User: The target is a putative nucleotidyltransferase from Cyanophyceae. Where does this antibody Fv sit on it?

Target: MNSYKATARRRKQSAIAQTEKRWQQAQIIAQQASNFLRQEYGEIQVILFGSSTQRDRFHLHSDIDLAIKGLPPEHFFKVVAQLQDLSPEFQVDLVQLEYCQNSLHQLILEEGKPL

Starting Fv: VH: EVKLHQSGAELVNPGASVKISCKAPGYTFDSLIMEWVKQRPGHGLEWIGEIRPLSGLTNYNEKFKDKATFTADTSSNTAYMQLSSLTSDDSAVYYCAKRPVPYWGQGTTVTVSS VL: DIELTQSPSSMYASLGERVTITCKASQDISNKLNWFQQKPGKSPKTLIYHASNLEDGVPSRFSGSGSGQDYSLIISSLEFEDMGIYYCLQSNSLSRTFGGGTKLELK

A model of the two together, with the target as the first chain:
């Protein structure tokens, strides 16, 4: 009986530590993505949004959600591929503010973190 | 294209250490991941590991974790790989490479003398 | 580690011929596969990233295709400067791995 509880507690503590490590990595990768985009494509606005903007909403499988403005649309799929190359541990989702639905656009502007 | 410039060839004694440098343009150093790759004559390519100069975070191939050490100096825009306790198996060409938008350095030949 | 099996390990081909080199991964790598060319005495040169994206400055006769575990590098019409060794590299895991290489020689 007590061995089951000790094992479950160790797994929970390990998951909390992994989630904290993943959170810190997500912040680094998001900033690195912003630096990369500006270096390669010039004056591009980059906004982090979704669960990776708030530590208390972040979980072990959270994606990195980025919104951008100012990227020529012919480069979009190339940029998606480049951002996926930043880390194998994260899905990096990319939204162009010029072409997203109005409700998502407003959410990003209200809750997003400029990078 | 980003140009990576590696330090010159090294002839070293068994048991010694060597430190290889890889200089990147400053405008890209905080946006890249620097990787290190080993190529022995007549063999394929082996990934040694990577460093993110922005944060100092490193990831090592398990095979090389006791052999290689990565550092980065943001003031000189230079990444380093130190190889320790050299043996003849460490004689190889070592490349740095960047991502995203992959580009490879020119390579550094390390020869461990007998 | 994720194993990459390249086929063939070496081949001969004639100028103008269509060449196909394959790379099979031991598991799904979600298009996180790069192709590199290495000419004798030179550093590797990236040709294709993320399975099918042509790197800038690479001739349009090169292309990449595939998904899941199965990927191909295609040279639509072989030129003399295409001789060398071709490698695939997966970046789906933290510890990246290379294929064994394919040596391409003139027939």
């Amino acid at each position: 009986m007590n061995s089951y509880k000790a094992t479950a507690r160790r797994r929970k503590q390990s998951a909390i530590a992994q989630t904290e490590k993943r959170w810190q990595q997500a912040q680094i990768i998001a900033q690195q993505a912003s630096n990369f985009l500006r270096q390669e494509y010039g004056e591009i606005q980059v906004i982090l949004f979704g669960s990776s903007t708030q530590r208390d909403r972040f979980h072990l499988h959270s994606d990195i959600d980025l919104a951008i403005k100012g990227l020529p649309p012919e480069h979009f799929f190339k940029v998606v591929a480049q951002l996926q190359d930043l880390s194998p541990e994260f899905q990096v989702d990319l939204v162009q503010l010029e072409y997203c639905q109005n409700s998502l656009h407003q959410l990003i502007l209200e809750e997003g973190k400029p990078l | 294209e980003v140009k990576l410039h590696q330090s010159g060839a090294e002839l070293v004694n068994p048991g010694a250490s060597v430190k290889i440098s890889c200089k990147a343009p400053g405008y890209t150093f905080d946006s890249l991941i620097m990787e290190w790759v080993k190529q022995r004559p007549g063999h394929g390519l082996e990934w040694i590991g990577e460093i993110r100069p922005l944060s100092g975070l490193t990831n090592y191939n398990e095979k090389f974790k006791d052999k290689a050490t990565f550092t980065a100096d943001t003031s000189s825009n230079t990444a380093y790989m130190q190889l320790s306790s050299l043996t003849s198996d460490d004689s190889a060409v070592y490349y740095c490479a960047k991502r995203p938008v992959p580009y490879w350095g020119q390579g550094t030949t390390v020869t461990v003398s007998s | 580690d994720i194993e990459l099996t390249q086929s063939p390990s070496s081949m001969y081909a004639s100028l103008g011929e269509r060449v196909t080199i394959t790379c099979k991964a031991s598991q799904d790598i979600s298009n996180k596969l790069n192709w590199f060319q290495q000419k004798p005495g030179k550093s590797p040169k990236t040709l294709i990233y993320h399975a099918s994206n042509l790197e800038d400055g690479v001739p349009s006769r090169f292309s990449g295709s595939g998904s899941g575990q199965d990927y191909s590098l295609i040279i639509s019409s072989l030129e003399f400067e295409d001789m060398g060794i071709y490698y695939c590299l997966q970046s789906n895991s933290l510890s990246r791995t290379f294929g064994g290489g394919t040596k391409l020689e003139l027939k």

Model: It lies across two helical stretches, Gln25 to Glu40 and Lys78 to Leu86, and a loop bearing Pro88 and Glu89. All structures and outcomes here are computed, not measured. Binder residues are marked HC (heavy chain) or LC (light chain) and numbered sequentially along each chain; unmarked residues are the target's. Each trial builds on the incumbent, the best design so far, and is compared with it.

User: True or false: HC tyrosine 27 to glycine with HC arginine 99 to threonine would cost some binding.

Model: True, predicted binding drops, so the starting design stays. HC Tyr27 rests against Gln39, while HC Arg99 forms a salt bridge with Asp85 and hydrogen-bonds to its backbone. The variant cannot be placed reliably, but glycine has no side chain and threonine lacks arginine's reach and charge, so either could be responsible.

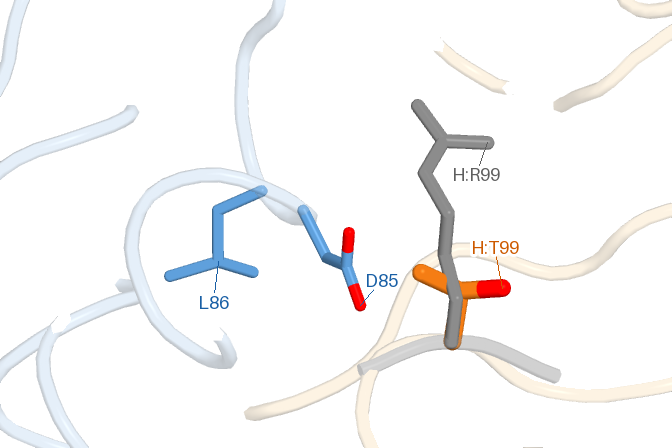
HC arginine 99 to threonine near Asp85 and Leu86, with the old side chain gray, the new orange and target residues blue. In every panel, a dashed line is a polar contact in that particular model; the text follows the consensus of the predictions, so the two can differ.

User: Would HC leucine 54 to threonine with HC arginine 99 to aspartate leave binding unaffected?

Model: No, predicted binding falls sharply, and both are dropped. HC Leu54 normally lies against Gln32. No dependable pose emerges, though replacing Asp85's positive partner with another negative charge plausibly causes repulsion.

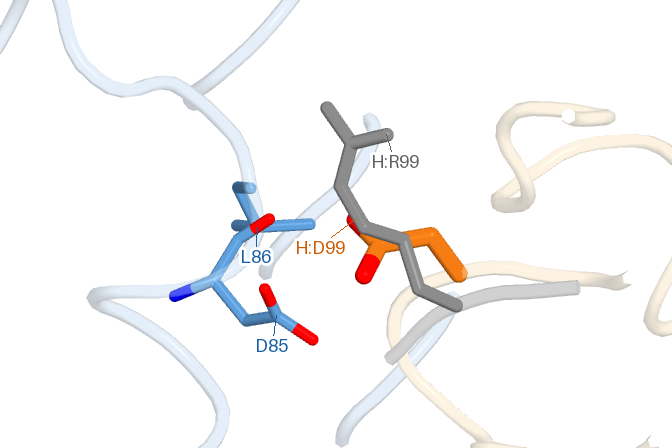
HC arginine 99 to aspartate, overlaid on the incumbent's pose near Asp85 and Leu86.

User: If we swap HC tyrosine 27 to asparagine and HC aspartate 30 to threonine, does the binder hold on any differently?

Model: Yes, it is predicted to hold on better and becomes the incumbent. HC Asn27 only grazes Gln39, and HC Thr30 brushes Gln32 and Asn35, where the aspartate had a backbone hydrogen bond to Asn35. However, HC Thr28 now packs against Gln39 and HC Ile33 against Gln32, so the benefit may come from the loop resettling.

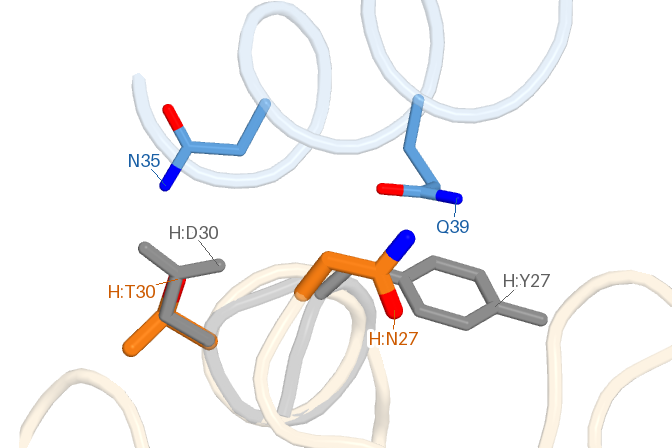
HC aspartate 30 to threonine and HC tyrosine 27 to asparagine, with Asn35 and Gln39.

User: Does HC proline 100 to serine with LC arginine 96 to tryptophan bind more tightly or more loosely?

Model: Far more loosely, by prediction, so the incumbent stands. HC Pro100 nestles against Phe36, Gln82 and Leu86, whereas LC Arg96 has no stable target contact. The variant's pose is uncertain. Polar, flexible serine may suit that largely hydrophobic patch poorly, but tryptophan's bulk could also interfere.

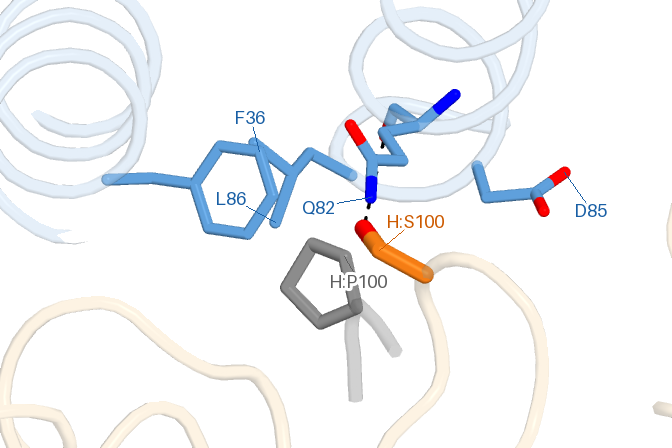
HC proline 100 to serine among Phe36, Gln82, Asp85 and Leu86.

User: What is the expected affinity change for HC threonine 28 to asparagine with HC serine 31 to leucine?

Model: A large predicted decrease, and neither is kept. HC Thr28 contacts Gln39, and HC Ser31 fits against Asn35 and Phe36. Leucine may be too big for that space, but there is no trustworthy pose to confirm it.

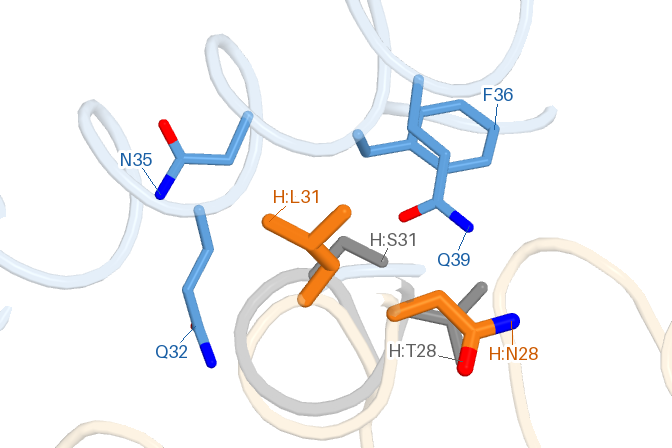
HC serine 31 to leucine and HC threonine 28 to asparagine, with Gln32, Asn35, Phe36 and Gln39.

User: Could HC threonine 28 to valine with HC leucine 54 to arginine cost the binder some grip?

Model: Yes, the modelled grip loosens greatly, and the incumbent stays. Valine removes a hydroxyl near Gln39, while arginine puts a long, charged chain where HC Leu54 meets Gln31 and Gln32. With no reliable pose, the cause remains open.

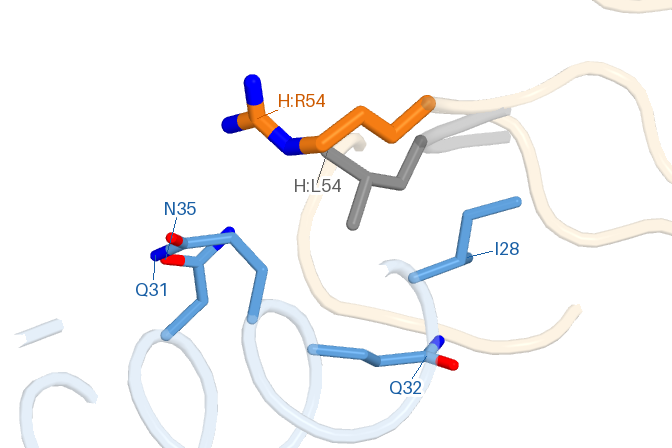
HC leucine 54 to arginine, overlaid on the incumbent's pose near Ile28, Gln31, Gln32 and Asn35.

User: True or false: HC asparagine 27 to tyrosine with LC serine 91 to tyrosine would cost some binding.

Model: True, predicted binding weakens, so both are discarded. The restored HC Tyr27 leans on Gln39, and LC Tyr91 presses on Asp85, which the serine only skims. HC Thr28 trades packing for a hydrogen bond to Gln39, HC Ser31 bonds there too, and HC Ile33 leaves Gln32. These mostly added contacts do not explain the decline.

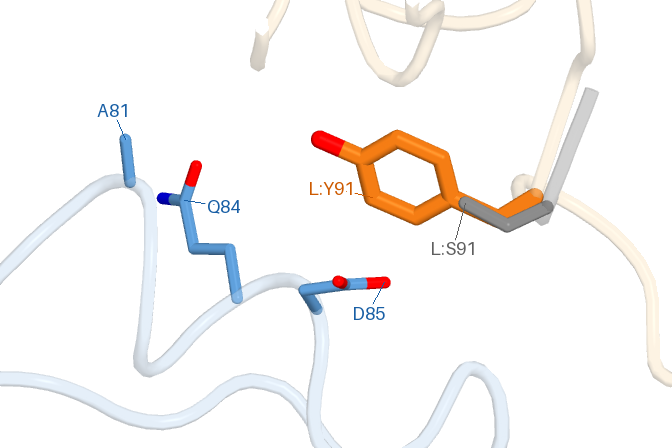
LC serine 91 to tyrosine beside Ala81, Gln84 and Asp85.

User: Would HC serine 55 to aspartate with LC tyrosine 49 to proline leave binding unaffected?

Model: No, predicted binding rises greatly, making this the incumbent. HC Asp55 lies against Ile28 as the serine did, and LC Pro49 gives up faint contacts with Lys78, Ala81 and Gln82. HC Arg52 exchanges hydrogen bonds to Gln32 and the Leu86 backbone for one to Gln25, and packs along Ile28 and Gln32, while HC Ile33 leaves Gln32. The aspartate's charge may orient that arginine, but neither mutation can be credited alone.

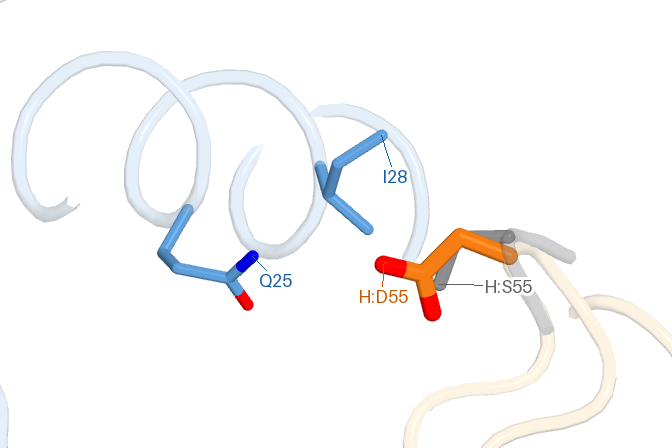
HC serine 55 to aspartate beside Gln25 and Ile28.

User: If we swap HC leucine 32 to glutamine and HC arginine 99 to lysine, does the hold change?

Model: Yes, the predicted hold is much weaker, and neither carries forward. HC Leu32 bonds to Gln32 through its backbone, so its side chain may help shape the loop. Lysine keeps the charge but lacks the branched hydrogen-bonding group that HC Arg99 presents to Asp85. Both explanations are tentative, since the variant has no convincing pose.

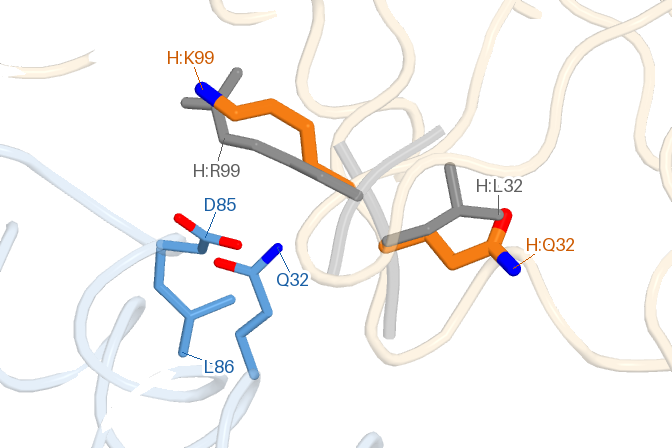
HC arginine 99 to lysine and HC leucine 32 to glutamine, overlaid on the incumbent's pose near Gln32, Asp85 and Leu86.

User: Does HC arginine 52 to lysine with LC asparagine 92 to phenylalanine bind more tightly or more loosely?

Model: Much more loosely in the model, so the incumbent remains. HC Lys52 merely brushes Gln32, losing the Gln25 bond and Ile28 packing, while LC Phe92 grazes Pro88 just as asparagine does. HC Thr30 loses a hydrogen bond it makes to Asn35 in the incumbent. A new salt bridge from LC Arg96 to Asp85 apparently cannot compensate.

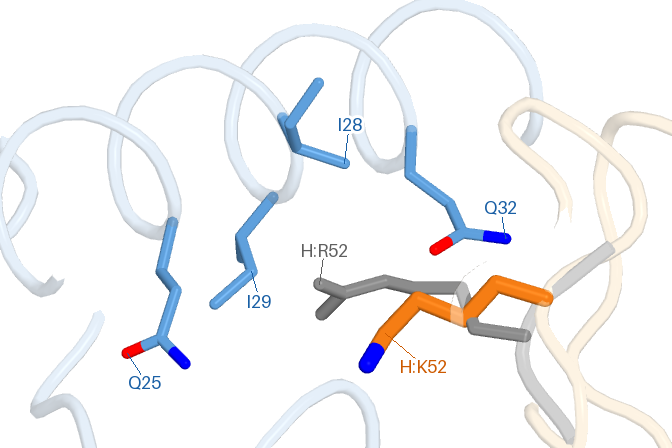
HC arginine 52 to lysine with Gln25, Ile28, Ile29 and Gln32.

User: What is the expected affinity change for HC threonine 30 to tyrosine with HC valine 101 to threonine?

Model: None to speak of is predicted, and the incumbent is retained. HC Tyr30 keeps the backbone bond to Asn35 but loses the side-chain one. HC Thr101 hydrogen-bonds to Gln82 instead of packing against Phe36 and Glu40, so gains and losses may cancel.

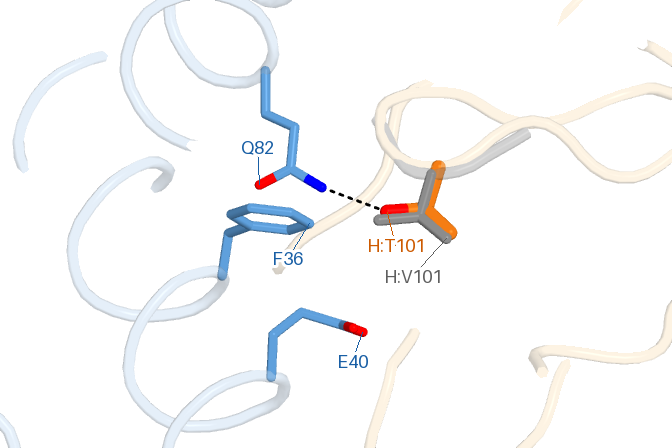
HC valine 101 to threonine with Phe36, Glu40 and Gln82.

User: Could HC asparagine 27 to leucine with HC proline 100 to methionine cost some grip?

Model: Yes, the predicted grip loosens severely, and both are dropped. HC Asn27 hardly reaches Gln39, but HC Pro100 sits against Phe36, Gln82, Asp85 and Leu86. The variant's placement is unresolved. Since variants with polar serine and hydrophobic methionine both fare badly, proline's compact, rigid ring may be what matters.

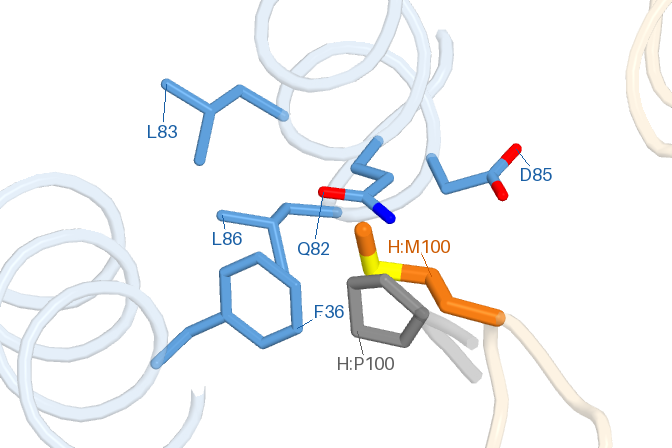
HC proline 100 to methionine, overlaid on the incumbent's pose near Phe36, Gln82, Asp85 and Leu86.

User: True or false: HC arginine 52 to threonine with HC valine 101 to threonine would cost some binding.

Model: True, a large loss is predicted, so the incumbent stands. HC Thr52 loses Gln25 and Ile28 and scarcely meets Gln32. HC Thr30 loses an Asn35 bond and HC Leu54 leaves Ile28, though HC Ile33 regains Gln32. HC Thr101 bonds to Gln82 as in its earlier, neutral trial, which points to the missing arginine as the likelier cause.

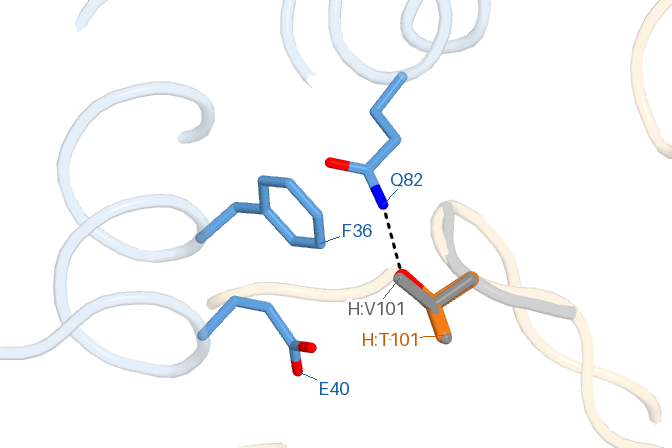
HC valine 101 to threonine beside Phe36, Glu40 and Gln82.

User: Would HC aspartate 55 to arginine with HC leucine 57 to glutamine leave binding unaffected?

Model: No, computed binding drops steeply, and neither is kept. HC Arg55 still meets Ile28, and HC Gln57 packs there too, whereas the leucine only grazes Gln25. The pose shifts, and HC Arg52 loses Gln25 and Ile28, perhaps repelled by the new positive charge nearby.

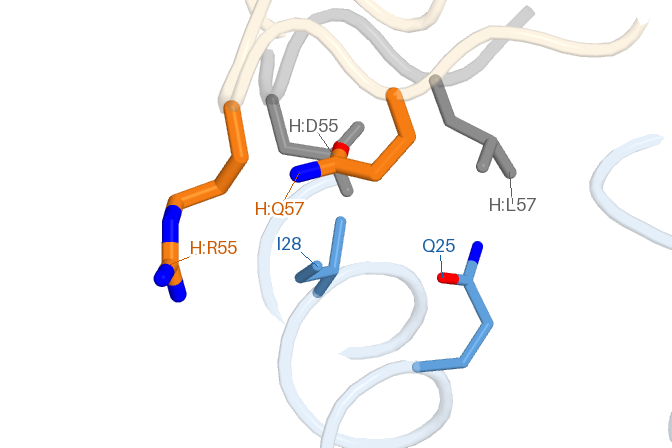
HC aspartate 55 to arginine and HC leucine 57 to glutamine, with Gln25 and Ile28.

User: If we swap HC threonine 28 to aspartate and LC leucine 94 to tyrosine, does the binder hold on any differently?

Model: Yes, it is predicted to hold on better and becomes the incumbent. HC Asp28 replaces packing against Gln39 with a backbone hydrogen bond. LC Tyr94 covers Pro88 and Glu89 as leucine did, and LC Arg96 gains a salt bridge to Asp85. Aromatic rings often stack well on proline, though either mutation could supply the gain.

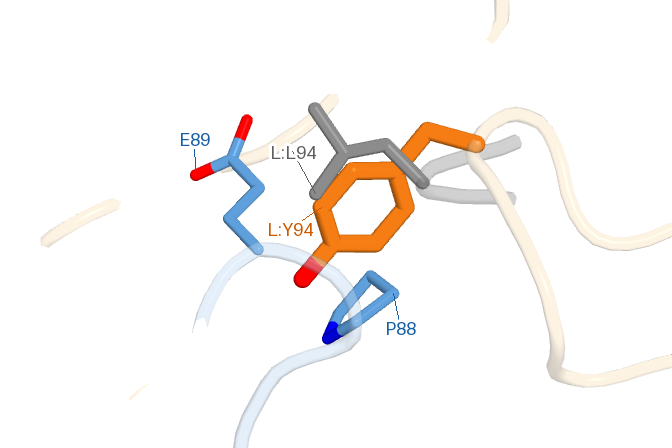
LC leucine 94 to tyrosine beside Pro88 and Glu89.

User: Which design comes out best?

Model: This incumbent, predicted to bind far better than the start. It carries HC Asn27, HC Asp28, HC Thr30, HC Asp55, LC Pro49 and LC Tyr94.

Final Fv: VH: EVKLHQSGAELVNPGASVKISCKAPGNDFTSLIMEWVKQRPGHGLEWIGEIRPLDGLTNYNEKFKDKATFTADTSSNTAYMQLSSLTSDDSAVYYCAKRPVPYWGQGTTVTVSS VL: DIELTQSPSSMYASLGERVTITCKASQDISNKLNWFQQKPGKSPKTLIPHASNLEDGVPSRFSGSGSGQDYSLIISSLEFEDMGIYYCLQSNSYSRTFGGGTKLELK

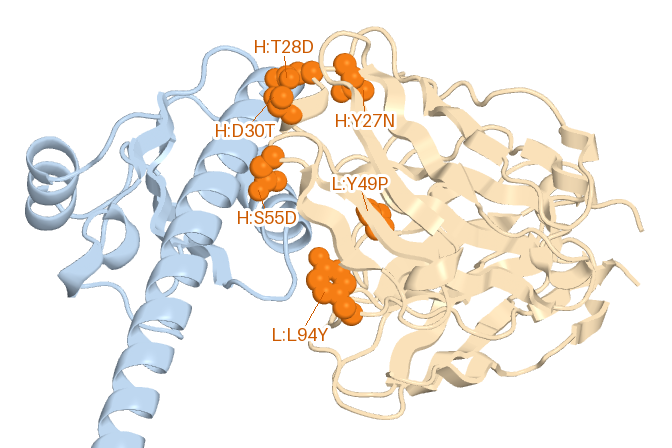
The whole final complex, with the target pale blue, the binder pale orange and side chains that differ from the start as orange spheres.

User: What does this target want from a binder?

Model: The predictions favor a long, hydrogen-bonding arginine at HC 52 reaching Gln25 along Ile28 and Gln32, another at HC 99 pairing with Asp85, and a compact proline at HC 100 against Phe36 and Leu86. Around these, they favor a small side chain at HC 31, leucine at HC 54, aspartate at HC 55, tyrosine at LC 94 over Pro88, and hydrogen bonds from the first HC loop to Gln32, Asn35 and Gln39. HC 30 and HC 101 appear more tolerant.

Because mutations come in pairs, these preferences are inferences. The predictions argue against replacing either HC arginine, even with lysine, changing HC Pro100, adding bulk at HC 31, or placing positive charge at HC 54 or HC 55.